# Reading a nanobody interface, side chain by side chain

The target is a death-on-curing family protein from Glycomycetaceae.

Target sequence: MTKYLDIRDLTHIASRLLDCDEPPVRDWGMLESAAMRPRATVFGTEAYPALHDKVAALIHSIARNRALVDGNKRLAFMAGYMMYGLNGYDLIPPSVDEGEAFIVGIARGDLEVPEIAATQSRWVRRQSL

Starting nanobody, numbered sequentially along the chain: EVQLQESGGGLVQAGGSLRLSCAASGSLSNIVRLGWYRQAPGKQREVVAVIRFSGSTKYVDSVKGRFTISRDNAKNTVYLQMNSLKPEDTAVYYCNVESPYGGLRSEWGKGTLVTVSS

The two are predicted to dock like this:
Amino acid sequence: MTKYLDIRDLTHIASRLLDCDEPPVRDWGMLESAAMRPRATVFGTEAYPALHDKVAALIHSIARNRALVDGNKRLAFMAGYMMYGLNGYDLIPPSVDEGEAFIVGIARGDLEVPEIAATQSRWVRRQSL
Amino acid sequence: EVQLQESGGGLVQAGGSLRLSCAASGSLSNIVRLGWYRQAPGKQREVVAVIRFSGSTKYVDSVKGRFTISRDNAKNTVYLQMNSLKPEDTAVYYCNVESPYGGLRSEWGKGTLVTVSS
């Protein structure tokens, strides 16, 4: 059974990343929308059935919705990392440059969910420790 | 790129304690995973303890209940508290990290030698 992040989780992650008690949320509705996207259904069928698709949808929504004043790309990556972690995986890009290019490309609109999921599937590792 | 420096090793008798430090050249707030590793003479480097961004910690079975990994973000430092030390814990200890945008690990440092005498 897939484990999901909710808006409280995203708020906590943002607080940790930005070292503040209250992250600079510009639009709470957009943040909630991003948190809910992995669970989305279309005519009773999951829009994102596989774990990689669910995490890709989360990262895409956070990076594109830009619900924070600052730190949306960092939140997008870390939320994806945390969601994989809840499900027994570590998301490990092969280099800093590749990981950064990935998130920047998503934020710019260069990548859609299927492409994001494919990249992530190559970078995840099952947690051993 | 974050550079790391290990310290706190030394010679201690079995049953003793040591606290290792991993001081970072920059902020650890974006580090997704940090681990302590050790390499005994003639053996491969192995992971000992891991702390993740979530605060989750995991340990190899041989050190569970004796070693504790922790982090202090204000000091950009990660610790390994080693209690009830055994001669089998004798090794050079290393730390390494993974950043939020990549699997980039820092280059391995010189490590810090822990020698546990019987």

Every structure and outcome here is a computed prediction, not a measurement.

## CDR2 and the neighbouring loops

The first mutant, S54G, is predicted to be affinity-neutral against the starting design, which remains the reference. The binder's Ser54, in CDR2, rests on target Met82, whereas glycine only grazes Met82 and Arg16. The serine side chain probably contributes little.

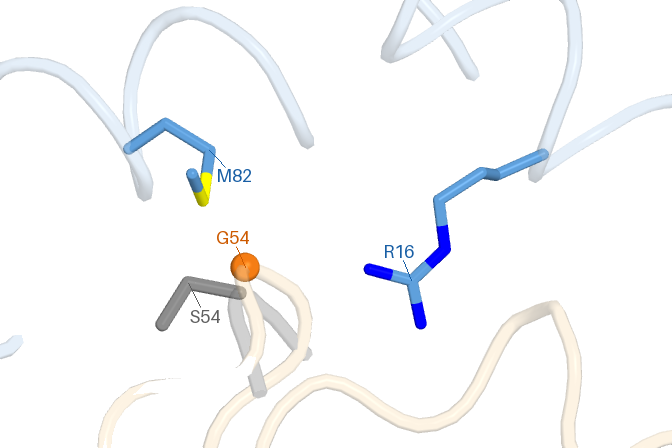
S54G beside target Arg16 and Met82, with the old side chain gray, the new one orange and target residues blue. Only one of the repeated predictions is pictured each time, with dashes for its possible hydrogen bonds; the text counts only contacts that most of the models share.

S29M+S99L is likely a setback for predicted binding. In CDR1, Ser29 skims target Leu17, while methionine settles against Arg16. In CDR3, Ser99 brushes target Val96, while leucine finds no lasting partner. These contacts do not explain the loss, and neither change can be blamed alone.

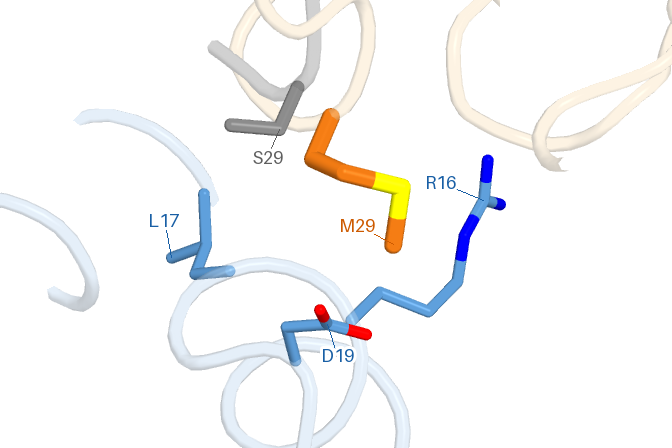
S29M near target Arg16, Leu17 and Asp19.

Judged against the reference, the K58G+Y101F+G103R mutant's modelled hold is looser. CDR2's Lys58 hydrogen-bonds to target Gln127 and leans on Leu129, while glycine hardly reaches Leu129. In CDR3, Phe101 keeps tyrosine's packing partners and adds target Val96, to which its backbone hydrogen bond shifts from Gly99. Arg103 loses the backbone bond that Gly103 makes with target Pro93. The lost bonds may outweigh the added packing.

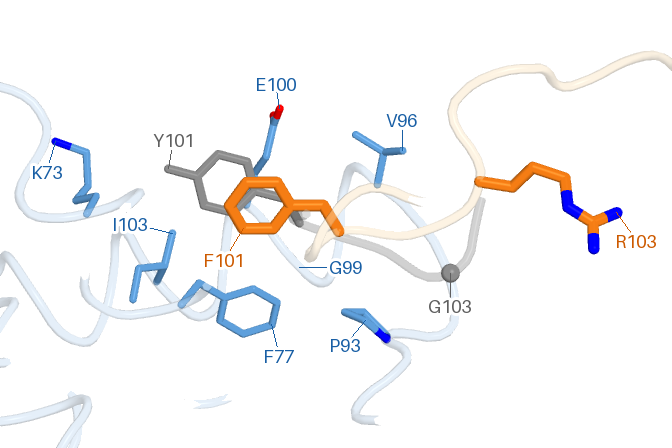
Y101F+G103R, with target residues including Phe77, Pro93, Val96 and Gly99.

Predicted binding strength for F53Y is lower than for the reference. CDR2's Phe53 lies in a largely hydrophobic patch formed by the target's helical residues Ile13, Arg16, Leu17, Met78 and Met82. Tyrosine keeps the backbone hydrogen bond to Arg16 but loses Ile13 and Leu17. Its hydroxyl is probably costly to bury among nonpolar side chains.

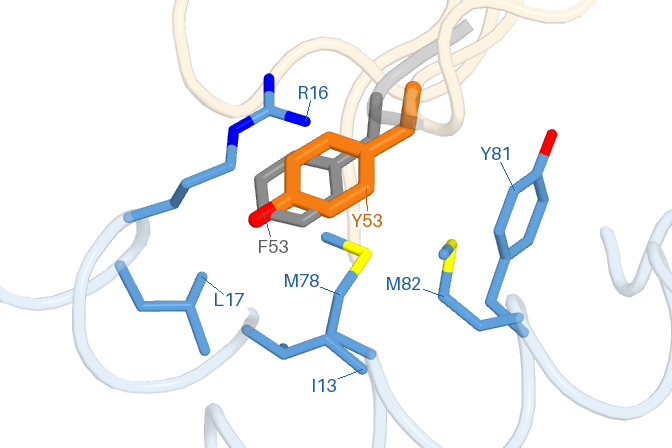
F53Y among target Ile13, Arg16, Leu17, Met78, Tyr81 and Met82.

I'd call F53P+S54A a heavy loser for predicted binding. The mutant cannot be placed reliably on the target, so its contacts are unknown. Proline removes the aromatic ring from the helical patch and constrains the backbone, a plausible cause, although alanine's part beside target Met82 cannot be separated out.

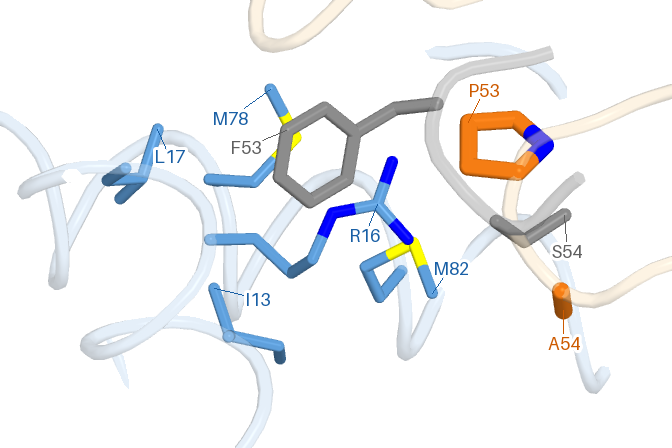
F53P+S54A with target Ile13, Arg16, Leu17, Met78 and Met82.

## Around CDR3 and the target's tail

In this model, K58N+P100L appears to leave the binder better at binding, and it becomes the reference. CDR3's Pro100 meets only target Phe77, while leucine also reaches Arg74 and Met78, plausibly covering more nonpolar surface. Asn58 gives up lysine's hydrogen bond to target Gln127 and lies along Ser128 and Leu129 in the C-terminal tail.

Elsewhere, binder Arg33 gains a salt bridge to target Asp90, and binder Ser29 closes on Leu17. Binder Arg52 moves its hydrogen bond from the backbone of Leu129 to that of Ser128. With so much shifting, credit belongs to the pair of changes.

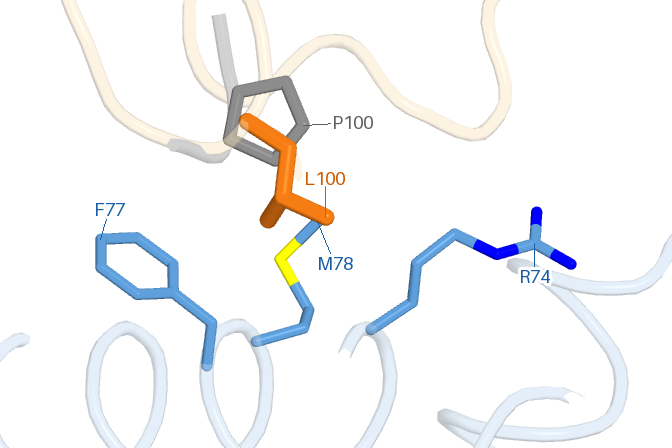
P100L against target Arg74, Phe77 and Met78.

N30D+L104E+R105D is classed as affinity-enhancing in the prediction and is carried forward as the reference. CDR1's Asn30 hydrogen-bonds to target Arg74, whereas aspartate merely skims Leu17 and Met78. CDR3 positions 104 and 105 have no stable contact before or after. Binder Val32 gains a backbone hydrogen bond to target Tyr81. The added negative charge might also help, but the contacts leave the gain largely unexplained.

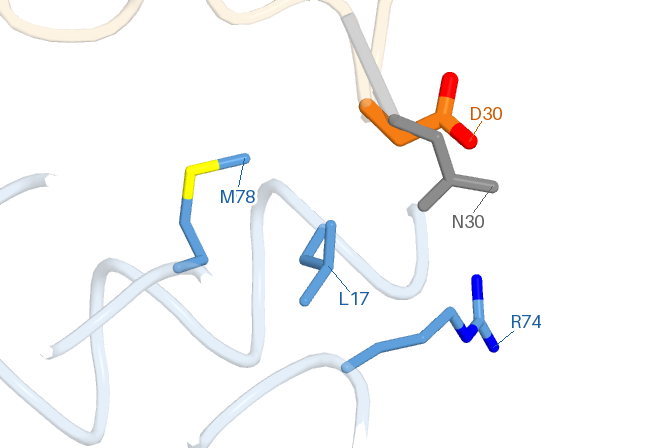
N30D near target Leu17, Arg74 and Met78.

R52K+F53T+L100V is likely a severe setback for predicted binding, and no dependable binding arrangement emerges. In the reference, Arg52 forms a salt bridge with target Asp90, Phe53 covers the helical patch, and Leu100 lies on target Phe77. Lysine keeps the charge with fewer hydrogen-bonding options, while threonine and valine offer less reach. Any of these could matter.

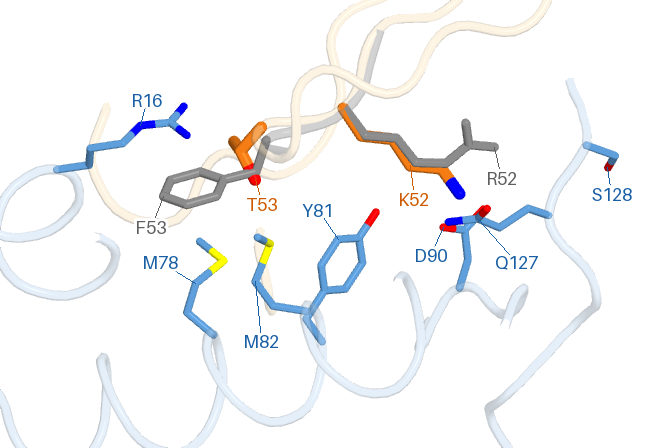
R52K+F53T laid onto the earlier design's pose, with target residues including Arg16, Met78, Asp90 and Ser128.

Against the reference, the G102S mutant's computed hold is far looser. CDR3's Gly102 lightly touches target Pro93, Ser95 and Val96, and serine retains only the touch on Pro93. Such faint contacts hardly explain so large a loss. Glycine may allow a backbone bend or close approach that serine cannot match.

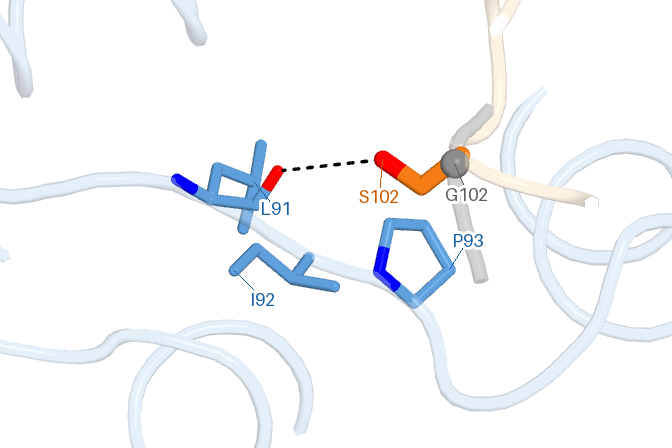
G102S beside target Leu91, Ile92 and Pro93.

Expected binding strength for E104Y seems level with the reference, which keeps Glu104. Neither glutamate nor tyrosine engages the target steadily from this CDR3 position, which probably explains why such different side chains are interchangeable.

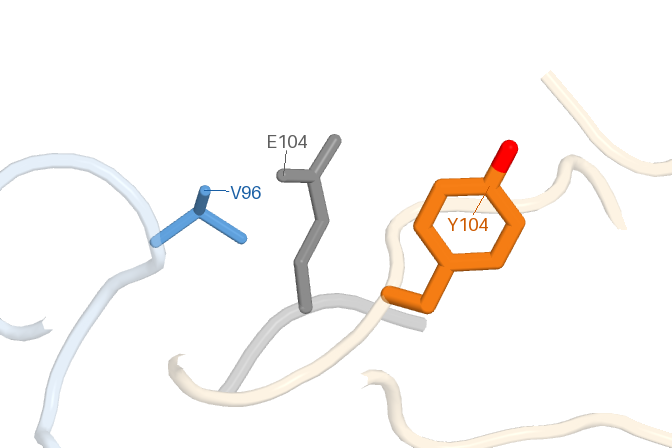
E104Y shown with target Val96.

## The Asp90 strand and the helical face

I'd call S29Y+V32I+R33Y a loser for predicted binding by a wide margin. In the reference's CDR1, Ser29 hydrogen-bonds to the backbone of target Leu17, and Val32 sits against target Met78 and Tyr81. Arg33 pairs with target Asp90, though it also lies near the like-charged Arg125. The mutant has no trustworthy placement, so crowding and the loss of that salt bridge are only possible explanations.

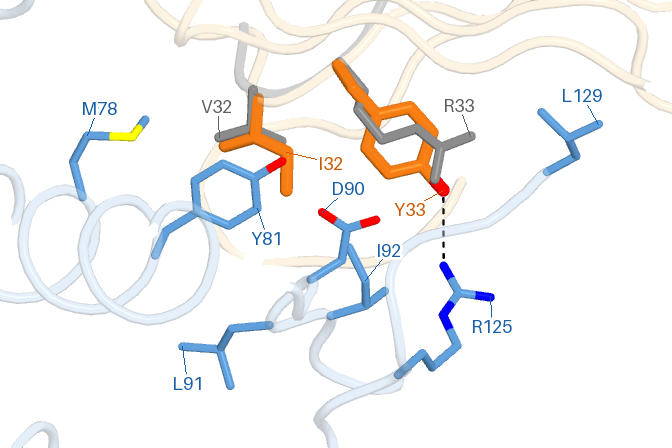
V32I+R33Y, with target residues including Met78, Tyr81, Asp90 and Arg125.

In this model, R33Y+R52L+Y101F appears to leave the binder much worse at binding, with its position unresolved. Both arginines that pair with target Asp90 become uncharged, and Tyr101, which lies against target Phe77, Gly99, Glu100 and Ile103, loses its hydroxyl. Leaving Asp90 without those partners is a reasonable suspect, but this mutant does not isolate it.

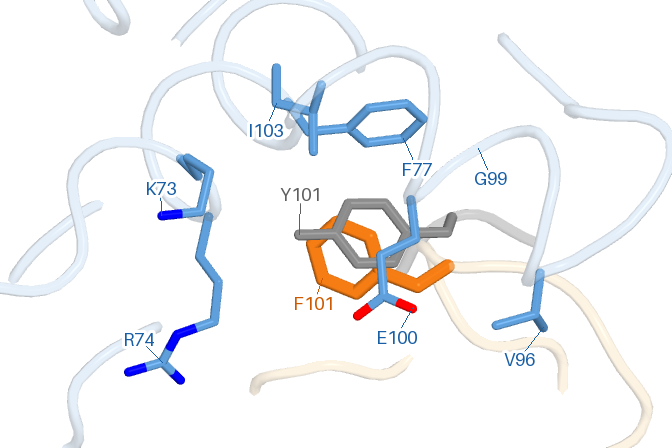
Y101F laid onto the earlier design's pose, with target residues including Phe77, Gly99, Glu100 and Ile103.

F53W+Y59D+Y101R is classed as strongly affinity-reducing in the prediction. It enlarges the ring on the helical patch, puts an acid where CDR2's Tyr59 grazes target Leu129, and puts a positive charge where Tyr101 meets target Phe77 and Ile103. Charges are generally costly on nonpolar surfaces, but no reliable complex is available to show what goes amiss.

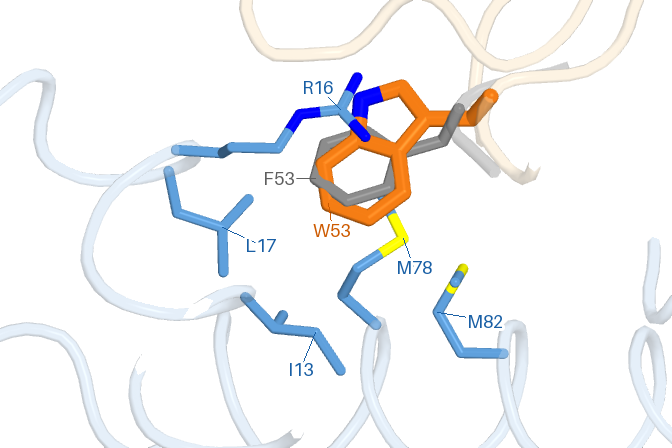
F53W with target Ile13, Arg16, Leu17, Met78 and Met82.

F53W alone is likely an improvement in predicted binding, and it becomes the reference. Tryptophan keeps the contacts with target Ile13, Arg16, Met78 and Met82, including the backbone hydrogen bond to Arg16. It also reaches Leu17, which Phe53 misses in the preceding reference, so the larger ring system probably fills the patch better. The previous mutant's loss therefore points toward Y59D, Y101R or the combination: a helpful change can be hidden by its companions.

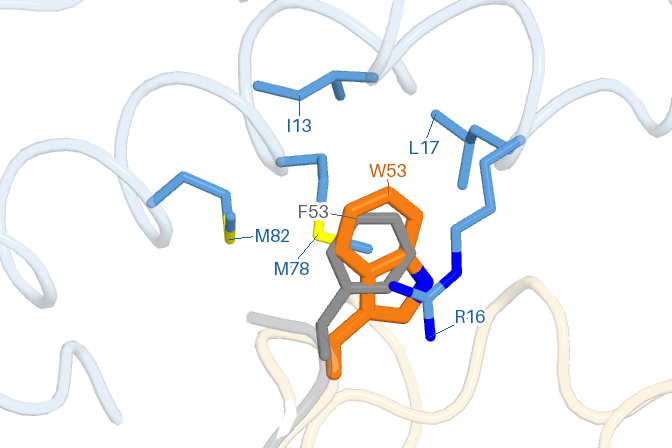
F53W among target Ile13, Arg16, Leu17, Met78 and Met82.

Judged against the reference, the R52H mutant's predicted hold is far looser, and its placement is uncertain. Binder Arg52 ties together target Asp90, Gln127 and the backbone of Ser128. Histidine is shorter and mostly neutral, so it probably cannot both pair with the acid and reach the tail.

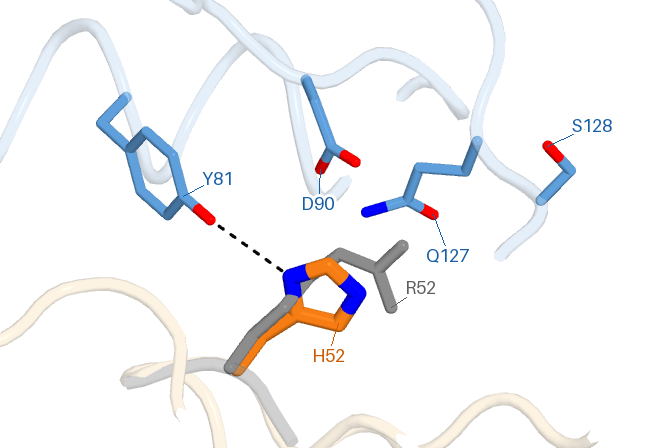
R52H near target Tyr81, Asp90, Gln127 and Ser128.

Modelled binding strength for L100H seems lower than for the reference. Leu100 nestles against target Arg74, Phe77 and Met78, whereas histidine only brushes Pro93 and Val96. Binder Tyr101 picks up target Arg74 and binder Arg33 is no longer close to Arg125, but these shifts do not make up the difference. The polar ring apparently suits this mostly nonpolar site less well than leucine.

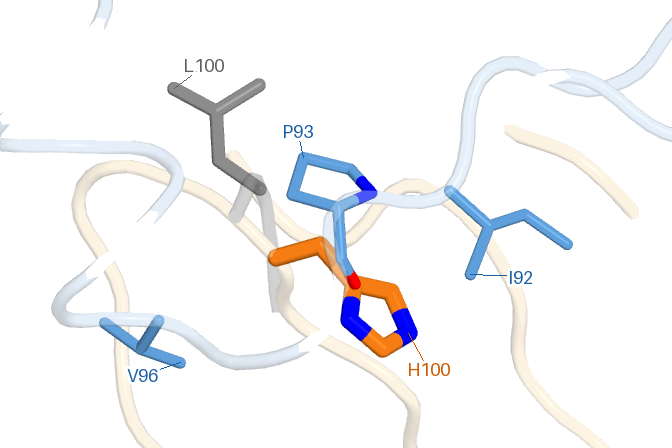
L100H, with the old binder laid onto the new pose, beside target Ile92, Pro93 and Val96.

## The interface as a whole

The best design is the reference established by F53W. It carries N30D+F53W+K58N+P100L+L104E+R105D and is predicted to bind far better than the start, in a confidently modelled complex.

Final sequence: EVQLQESGGGLVQAGGSLRLSCAASGSLSDIVRLGWYRQAPGKQREVVAVIRWSGSTNYVDSVKGRFTISRDNAKNTVYLQMNSLKPEDTAVYYCNVESLYGGEDSEWGKGTLVTVSS

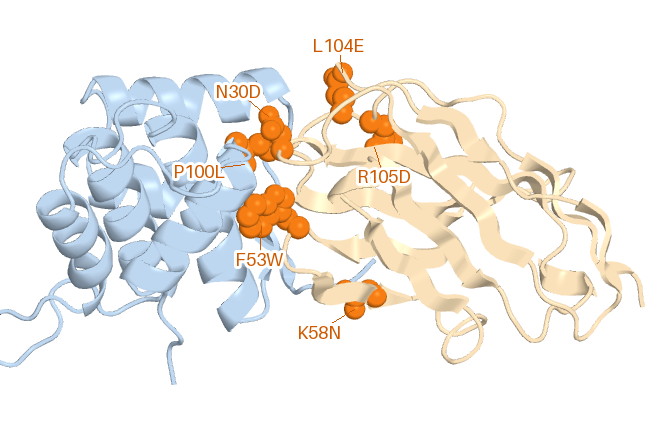
The whole final complex, with the target pale blue, the binder pale orange and side chains that differ from the start as orange spheres.

The predictions favor broad hydrophobic coverage of the target's helices. That means tryptophan at binder position 53 for the patch around target Leu17 and Met78, and leucine at 100 with the aromatic Tyr101 beside target Phe77. Binder Val32 adds packing on target Met78 and Tyr81.

Toward the target's strand and tail, they favor the long, positive Arg52 for bridging Asp90 and Ser128, while binder Val47, Val50, Asn58 and Val60 surround target Leu129. Glycine is preferred at binder position 102. The acidic residues at 30, 104 and 105 are supported only as a group, and there is some latitude at 54 and 104.

The substitutions to avoid, according to these predictions, are tyrosine at 53, histidine at 52 or 100, and serine at 102. Combinations that strip the aromatic ring from 53 or 101, or the arginine from 33, also fare badly, though their individual costs remain unknown.